Mutating a nanobody against a Hyphomonas LuxR family transcriptional regulator

Target, the Hyphomonas LuxR family regulator: MARTLEPLRQFFRDCRDAVTFRDLRAASASYYETTHVVMASYMHYPPVGARDFDGQIRVGEFGYPEDWRETYLKEQLHLCDPLARRAVNFTRPYFWSESSQLPNLTPEESDYLQRVAAQNLGEGIGIPLFGPAGRNGYAALGFGRRKIPSTDEVLELQAASQMGHLVYCRLLLRELPDGTNLSAREREILRWVARGRTNSQIAEVLHLSRNTVETYIRRCFEKLDVNDRVSAALRGIALGMVD

Starting nanobody, numbered sequentially rather than by an antibody scheme: QVQLVESGGGLVQPGGSLRLSCAASGSVSRVYVSGWYRQAPGKQRELVAHIFGNGDLKYADSVKGRFTISRDNAKNTVYLQMNSLKPEDTAVYYCNEQHSKSYGSGRIWLDEYDSWGQGTQVTVSS

Predicted complex (target, then binder):
């Protein structure tokens, strides 16, 4: 039992010690050598409201055919790939072969499934990944045309992928501005804004004048670098400032 | 494509100094981390120093206080100033950059692009 899980434990230790994206990539490659995975891709999605939001997806990849990888990225096929598109709503891994059984496939999704089938990549799994403040991801792990892993191996791959996603988020967040420094009162006001309260309602709850509430909200907008109430709420949530 | 070229290696006596340079040329992507690694004969390549995109620095314990990494963004060049050199610093030194390639006019950034220099020999004679 312990010896069977040692590659996964080593991966967790490598994740703990990773300080660069290359460290994480190397740890992942070493782990996959102990599994049936022969090709892997990973997508990181900035949450709505984040400062790095604007459709800027980050991608890592090993082992996929270069022509297919280039096509997928150049044509932005993640927008057509039903597993990647719908992963935010999943609570489990899906085998690639399950994609055709998903409800309400669009024509674009159906076309994608025909195109990827023509690549003859074999079976794989898509794994939804969830991170801090809605900073989610998606992993697509291919096994080639050989063996399909057992249920236990799929669970191990899911655990490894989720840990890798958290490490990726840690490394990325170090590079992003962390410095929105709202005062306690500004955070409190932002909390009520995110709950949909009007300035009059916030003033009543906090025993402040409406003018005082407006001043705090203006400061929040300035510090959050946003121009409207919805954007402020979304950014506050993405930065983990709203509970 | 990005090419990294190291220079500044050579033979030096213990206690001496060398400055390594790593010049990047070609089409440049977003660079996240630049660094120096070294590999002595029969040993695995090991980290010497990193400089991150935000300016943070990290050093191996064995070189702290003796080596300094810096970057000149205008010249696309990373430096490693090595002072108080010891025989155990003898190795081939490699520079490395971690960066990404843009697709969809900046909508997708692929992190697979990982550049290494050819290596430069540093020998500290006893």
């Amino acid at each position: 039992m312990a010896r069977t899980l040692e590659p996964l434990r080593q991966f967790f230790r490598d994740c703990r010690d990773a300080v660069t994206f290359r460290d994480l990539r190397a740890a992942s490659a070493s782990y996959y050598e102990t599994t049936h995975v022969v090709m892997a891709s990973y997508m990181h999605y900035p949450p709505v409201g984040a400062r790095d939001f604007d459709g800027q997806i980050r991608v890592g990849e090993f082992g996929y055919p270069e022509d297919w990888r280039e096509t997928y990225l150049k044509e932005q096929l993640h927008l057509c790939d039903p597993l990647a598109r719908r992963a935010v709503n999943f609570t489990r891994p899906y085998f690639w072969s399950e994609s055709s059984q998903l409800p309400n496939l669009t024509p674009e999704e159906s076309d994608y499934l025909q195109r990827v089938a023509a690549q003859n990549l074999g079976e794989g799994i898509g794994i939804p990944l969830f991170g801090p403040a809605g900073r989610n991801g998606y992993a697509a792990l291919g096994f080639g045309r050989r063996k399909i892993p057992s249920t236990d191996e799929v669970l191990e791959l899911q655990a490894a992928s989720q840990m890798g996603h958290l490490v990726y988020c840690r490394l990325l967040l170090r590079e992003l501005p962390d410095g929105t420094n709202l005062s306690a009162r500004e955070r409190e006001i932002l909390r009520w804004v995110a709950r949909g309260r009007t300035n009059s309602q916030i003033a009543e709850v906090l025993h402040l004048s409406r003018n005082t509430v407006e001043t705090y909200i203006r400061r929040c907008f300035e510090k959050l670098d946003v121009n409207d109430r919805v954007s402020a709420a979304l950014r506050g949530i993405a930065l983990g400032m709203v509970d | 494509q990005v090419q990294l070229v190291e220079s500044g290696g050579g033979l030096v006596q213990p206690g001496g100094s060398l400055r390594l340079s790593c010049a990047a040329s070609g089409s440049v992507s977003r660079v996240y981390v630049s660094g120096w690694y070294r590999q002595a004969p029969g040993k695995q390549r090991e980290l010497v120093a990193h400089i991150f995109g935000n300016g943070d620095l990290k050093y191996a314990d064995s070189v702290k206080g003796r080596f300094t990494i810096s970057r000149d963004n205008a010249k696309n060049t990373v430096y490693l100033q090595m002072n108080s050199l010891k025989p155990e610093d003898t190795a081939v030194y490699y520079c490395n950059e971690q960066h990404s390639k843009s697709y969809g006019s900046g909508r997708i950034w692929l992190d697979e692009y990982d550049s290494w220099g050819q290596g430069t020999q540093v020998t500290v004679s006893s």

All structures are predicted, and each effect comes from comparing computed interfaces rather than from measurement.

1. Problem: Binder Gln98 hydrogen-bonds to target Thr20 and the backbone of Phe21 and Arg22, while binder Arg107 pairs backbones with target Ile57. Is complex formation favoured or disfavoured by Q98E+R107L? Solution: Disfavoured, in the prediction. The variant cannot be placed reliably, so no contacts explain the loss. The starting design remains the template, the best design so far.

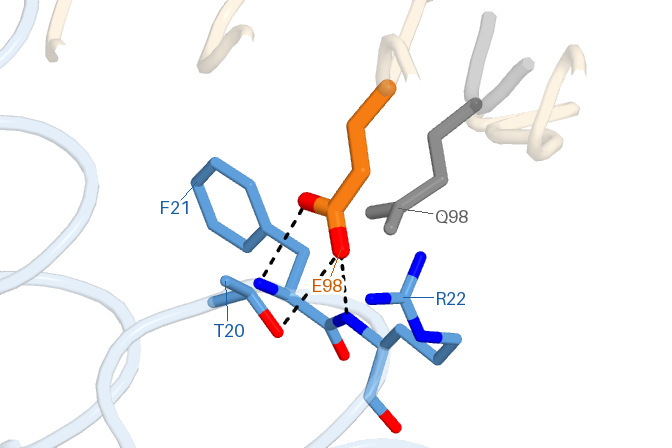
Q98E near target Thr20, Phe21 and Arg22, with the old side chain gray, the new one orange and target residues blue. In every panel, a dashed line is a polar contact in that particular model; the description keeps to bonds found in a majority of the models.

2. Problem: Binder Gly106 grazes target Gln56, just before Arg107 pairs with the target backbone. Is the G106S+R107V variant predicted to be the better binder? Solution: No, predicted worse, with an uncertain placement. Both losses replace Arg107, hinting that its side chain matters even though its bond uses the backbone.

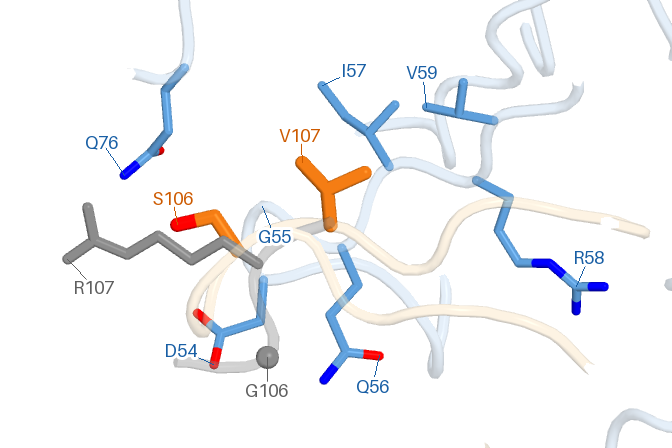
G106S+R107V laid onto the template's pose, by target residues Asp54 to Val59 and Gln76.

3. Problem: Binder Tyr32 contacts target Arg58 and Glu175, and binder Phe52 rests against target Thr20 and Arg174. Binder Asn96 hydrogen-bonds to target Arg22, and Gly106 grazes target Gln56. Briefly: Y32R+F52L+N96D+G106P and binding? Solution: Essentially no predicted effect, so the template stays. Asp96 forms a salt bridge with target Arg22, but Arg32 meets a like charge in target Arg58, and Leu52 and Pro106 hardly reach the target. Gains and losses may cancel.

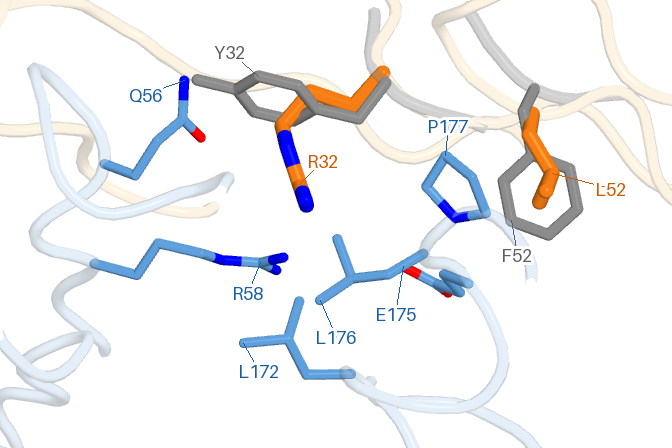
Y32R+F52L near target Arg58 and Glu175, with the old binder laid onto the new pose.

4. Problem: Binder Asn96 bonds to target Arg22, and Lys101 skims target Glu70. Binder Tyr103 hydrogen-bonds to that glutamate and lies against target Leu73 and Lys74, while binder Leu110 nestles against target Val59, Arg69 and Leu73. What happens to affinity with N96L+K101L+Y103F+L110I? Solution: Predicted affinity falls, and the mutations are dropped. No dependable structure emerges, but removing two hydrogen-bonding groups is one plausible cost.

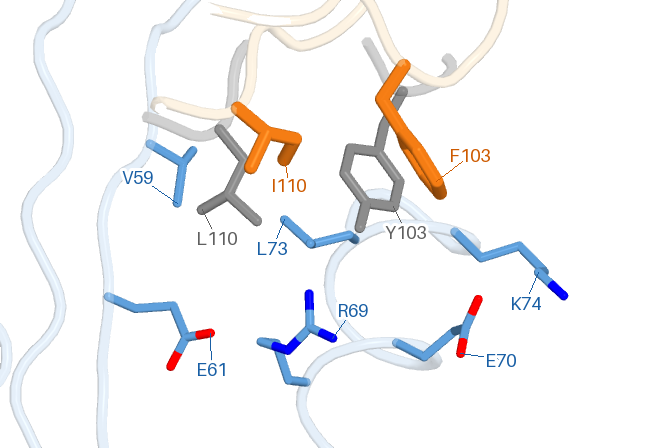
Y103F+L110I beside target Val59, Arg69, Glu70, Leu73 and Lys74.

5. Problem: Binder Arg107 pairs with target Ile57, and Leu110 covers target Val59, Arg69 and Leu73. What happens to binding when the binder carries R107L+L110I? Solution: It is predicted to deteriorate, leaving the template unchanged. The docking is unresolved. Isoleucine branches closer to the backbone than leucine and might fit less well, but losing Arg107 could equally be responsible.

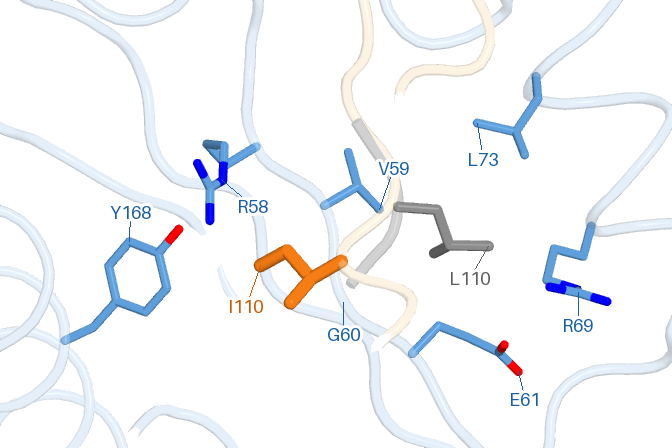
L110I among target Val59, Glu61, Arg69 and Leu73.

6. Problem: Binder Gln98 bonds to the target's Thr20 to Arg22 stretch, and binder Tyr113 just reaches target Arg25. Is Q98E+Y113F worth making? Solution: Probably, yes. A gain in binding is predicted, and this becomes the template. Glu98 loses the hydrogen bond to target Thr20 but keeps those to the backbone of Phe21 and Arg22, and now leans on Phe21. Binder Phe113 has no lasting contact, while Ile108 gains target Ile57 and Val59. A carboxylate may suit backbone amides at the start of a helix, though neither mutation is tested alone.

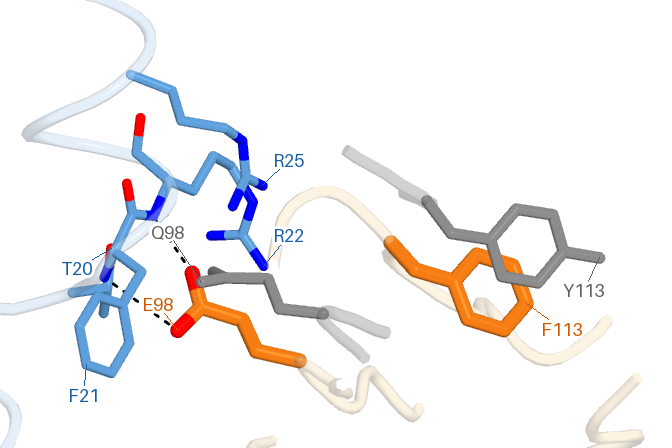
Q98E+Y113F with target Thr20, Phe21, Arg22 and Arg25.

7. Problem: Binder Phe52 meets target Val19 and Arg174, with Gly53 skimming target Arg174 and Glu175. Binder Tyr103 lies against target Leu73 and Lys74, and binder Asp111 bonds to target Arg25, Val59 and Tyr168. Does F52Y+G53V+Y103D+D111E favour or disfavour complex formation? Solution: Formation is strongly disfavoured in the prediction, and the template stands. No trustworthy arrangement is found. One possible cause is trading an aromatic ring for a charge beside the target's hydrophobic Leu73.

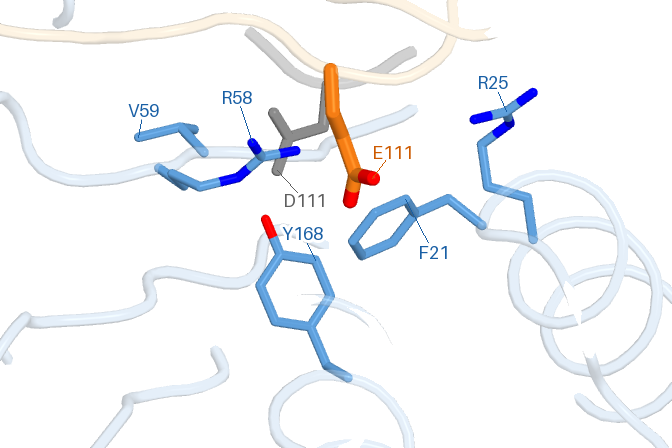
D111E near target Arg25, Arg58, Val59 and Tyr168.

8. Problem: Binder Ser102 has no persistent contact, while Asp114 forms a salt bridge with target Arg22. Is S102R+D114R predicted to give the better binder? Solution: No, predicted comparable, and it is not kept. Arg102 stays free and Arg114 only brushes target Arg22. The salt bridge may be dispensable, or offset by new contacts such as binder Phe113 against target Phe21.

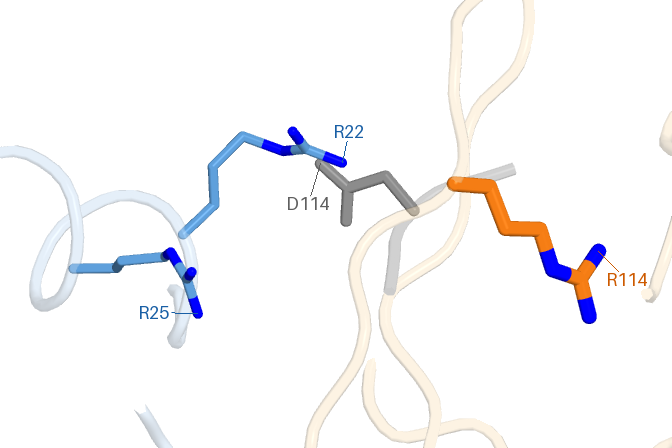
D114R beside target Arg22 and Arg25.

9. Problem: Binder Val33 rests on target Thr20, and Asp114 still bridges to target Arg22. Briefly: V33P+D114R and binding? Solution: A large predicted improvement, giving a new template. Pro33 makes no stable contact, and Arg114 bonds through its backbone to target Arg22. In the binder's framework, Tyr37 gains hydrogen bonds to target Thr20 and Asp23, and Leu47 meets target Val19, while binder Tyr32 loses contacts. Since D114R came with little change in round 8, proline may be reseating the binder, alone or together with Arg114.

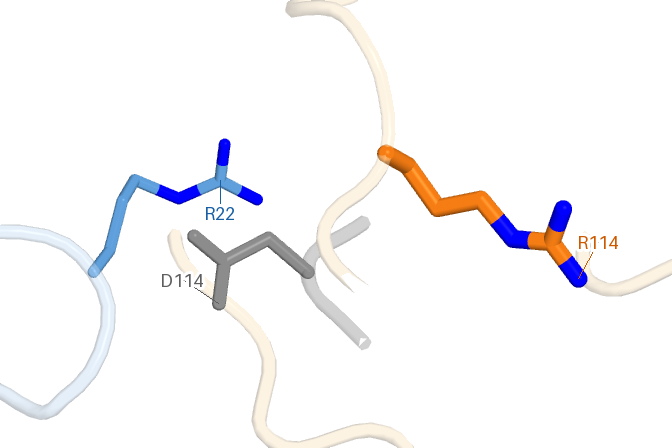
D114R and target Arg22, with the old binder laid onto the new pose.

10. Problem: Binder Gly53 bonds through its backbone to target Glu175, Asp56 forms a salt bridge with target Arg174, and Glu97 grazes target Arg22. Binder Trp109 contacts target Gly55 and Gln56 and pairs backbones with target Ile57 and Val59. What happens to affinity with G53K+D56N+E97Y+W109L? Solution: Predicted affinity rises, and all four are carried forward. Lys53 keeps the backbone bond and also lies against target Glu175, Asn56 gives up the bridge, and Tyr97 remains marginal. Leu109 preserves the strand pairing, which evidently needs no tryptophan. Lysine beside an acidic residue may help, as may a new bond from binder Asn54 to the backbone of target Leu176.

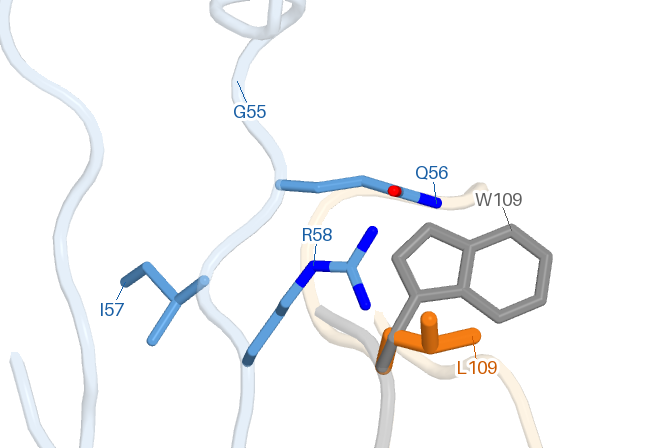
W109L along target Gly55, Gln56, Ile57 and Arg58.

11. Problem: Binder Glu98 now sits near the like charge of target Glu175. The backbones of binder Gly106, Arg107 and Leu109 bond along target Gln56, Ile57 and Val59. What happens to binding with E98K+G106H+R107N+L109M? Solution: It is predicted to deteriorate sharply, so the template stays. With no credible complex to inspect, one guess is that disturbing the paired segment outweighs any relief of charge repulsion.

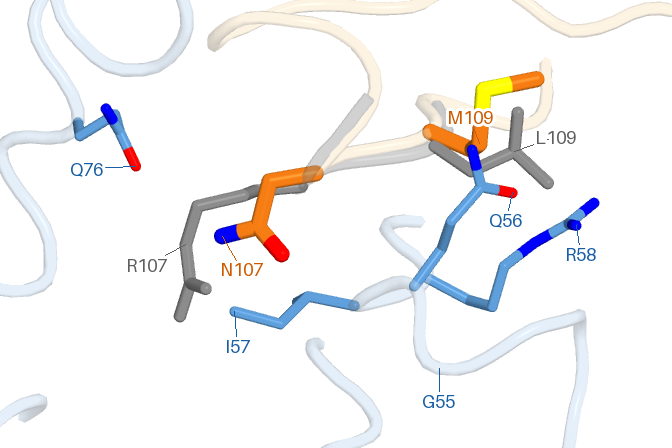
R107N+L109M by target Gln56, Ile57, Arg58 and Gln76.

12. Problem: Binder Gly104 lightly touches target Gln76, and the Arg114 backbone bonds to target Arg22. Is G104E+R114Y worth making? Solution: Probably not; binding is predicted to fall steeply, and the pair is discarded. The binder's position is unclear, and the old contacts offer little explanation. Glycine may permit a CDR3 turn that glutamate resists.

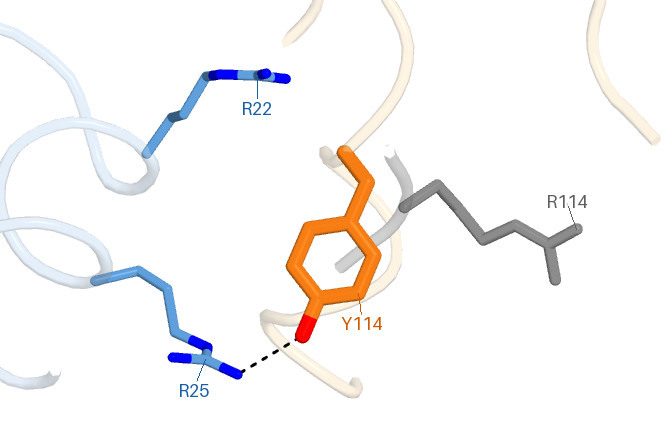
R114Y next to target Arg22 and Arg25.

13. Problem: Binder Lys53 lies against target Glu175, and Phe113 now against target Phe21 and Arg25. Is complex formation favoured or disfavoured by K53G+F113Y? Solution: Disfavoured, as modelled, so neither reversion is kept. Gly53 retains the backbone bond but loses the side-chain contact, whereas Tyr113 keeps its neighbours and adds target Arg22. Binder Asn54 also loses its bond to target Leu176, pointing tentatively to position 53.

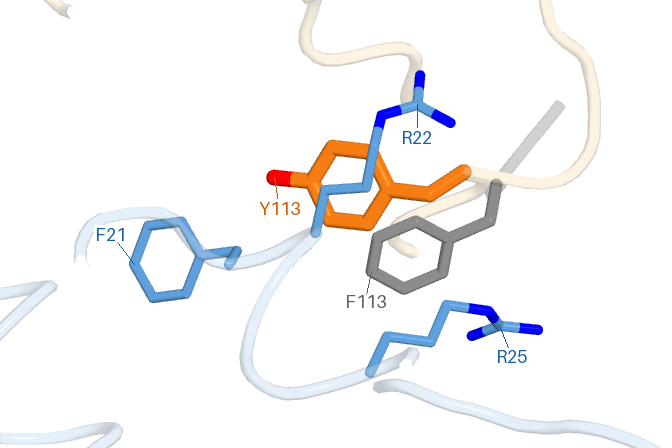
F113Y with target Phe21, Arg22 and Arg25.

14. Problem: Binder Phe52 covers target Arg174 and Glu175, and binder Ile108 sits against target Leu73, Gln76 and His78. Is F52L+I108V predicted to give the better binder? Solution: No, predicted far worse, with no reliable placement; the template holds. Both side chains shrink, probably loosening the fit. F52L was tolerated in round 3, which casts suspicion on I108V, although that template was different.

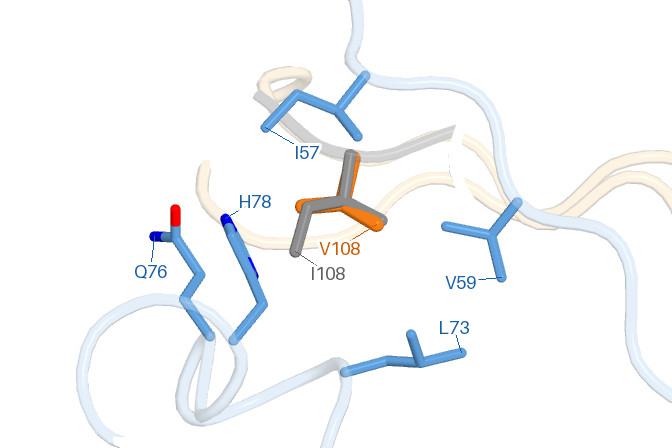
I108V among target Ile57, Val59, Leu73, Gln76 and His78.

15. Problem: Binder Lys53 contacts target Glu175, Arg107 pairs with target Ile57, Phe113 meets target Phe21 and Arg25, and Arg114 bonds to target Arg22. Briefly: K53G+R107L+F113Y+R114D and binding? Solution: The set greatly impairs predicted binding and is dropped. The binder shifts, with Gly53 disengaged, Asp114 scarcely in contact and Tyr113 retaining only target Arg25. Leu107 takes the target Leu73, Gln76 and His78 patch that binder Ile108 held, and Gly106 now pairs with target Ile57. A hydrophobic residue at 107 may pull the loop out of register.

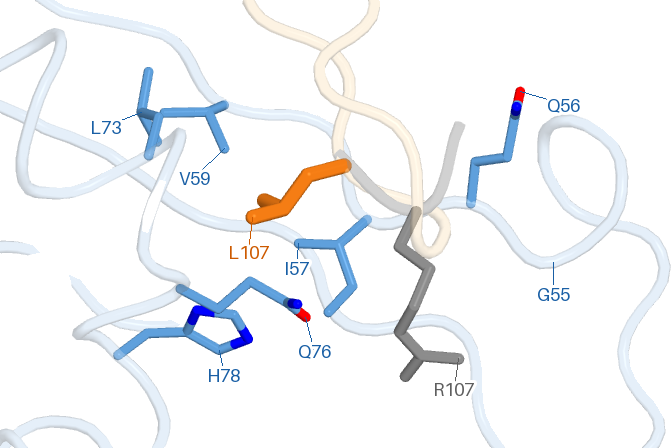
R107L near target Ile57, Leu73, Gln76 and His78.

16. Problem: Binder Arg30 has no regular partner, and the Gly106 backbone bonds to target Gln56. What happens to affinity when R30S+G106S is introduced? Solution: Predicted affinity holds about steady, and the template is retained. Ser30 stays free, while Ser106 picks up target Gln76 as binder Ile108 releases it, perhaps an even trade. This tolerance suggests that R107V was the trouble in round 2.

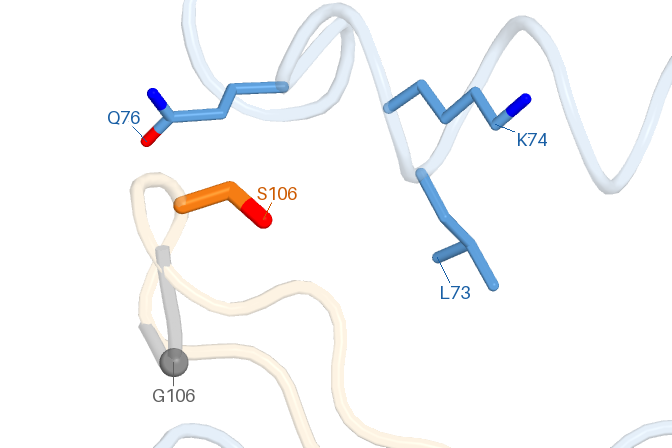
G106S by target Leu73, Lys74 and Gln76, with the old binder laid onto the new pose.

17. Problem: Binder Lys53 rests against target Glu175, and Leu110 against target Val59, Arg69 and Leu73. What happens to binding when the binder carries K53V+L110F? Solution: It is predicted to deteriorate severely, and the variant is set aside. No convincing complex is found. Phenylalanine may crowd a site suited to leucine, and valine lacks lysine's reach and charge, but the effects cannot be separated.

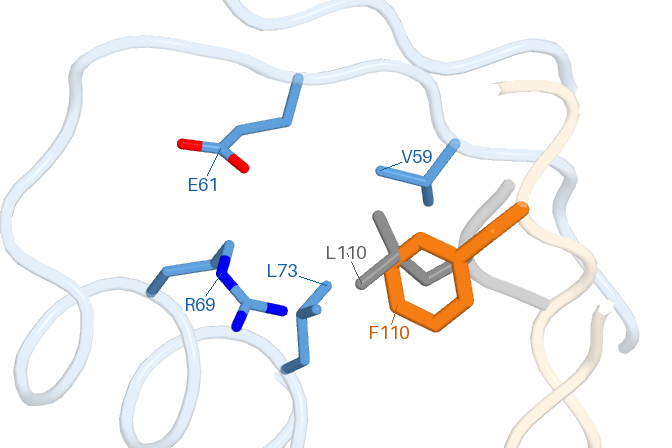
L110F beside target Val59, Glu61, Arg69 and Leu73.

The best design is the template from round 10, which carries V33P+G53K+D56N+E97Y+Q98E+W109L+Y113F+D114R and is predicted to bind far better than the start.

Its sequence: QVQLVESGGGLVQPGGSLRLSCAASGSVSRVYPSGWYRQAPGKQRELVAHIFKNGNLKYADSVKGRFTISRDNAKNTVYLQMNSLKPEDTAVYYCNYEHSKSYGSGRILLDEFRSWGQGTQVTVSS

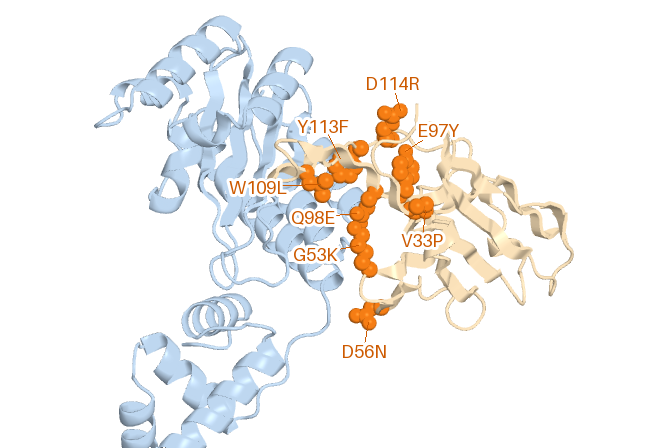
The whole final complex, with the target pale blue, the binder pale orange and side chains that differ from the start as orange spheres.

The predictions favour a binder whose CDR3 backbone, at positions 107, 109 and 111, pairs with the target strand at Ile57 and Val59. Binder Ile108 and Leu110 supply aliphatic side chains around target Leu73. Next to them, binder Tyr103 adds an aromatic ring and a hydrogen bond to target Glu70, which also forms a salt bridge with binder Lys101.

Two other patches support this core. The target's Val19 to Arg25 stretch takes hydrogen bonds from binder Tyr37, Asn96 and the Arg114 backbone, and nonpolar contact from binder Leu47, Phe113 and Trp116, in a seating that Pro33 may encourage. The target's Arg174 to Leu176 stretch appears to suit the binder's aromatic Phe52, long and positive Lys53, and hydrogen-bonding Asn54. Salt bridges from binder positions 56 and 114 seem expendable.

The predictions argue most consistently against replacing binder Arg107, Leu110 or Tyr103, and more tentatively against shortening Ile108 or giving up Lys53 or Gly104. Because every round combined mutations, each of these preferences remains an inference.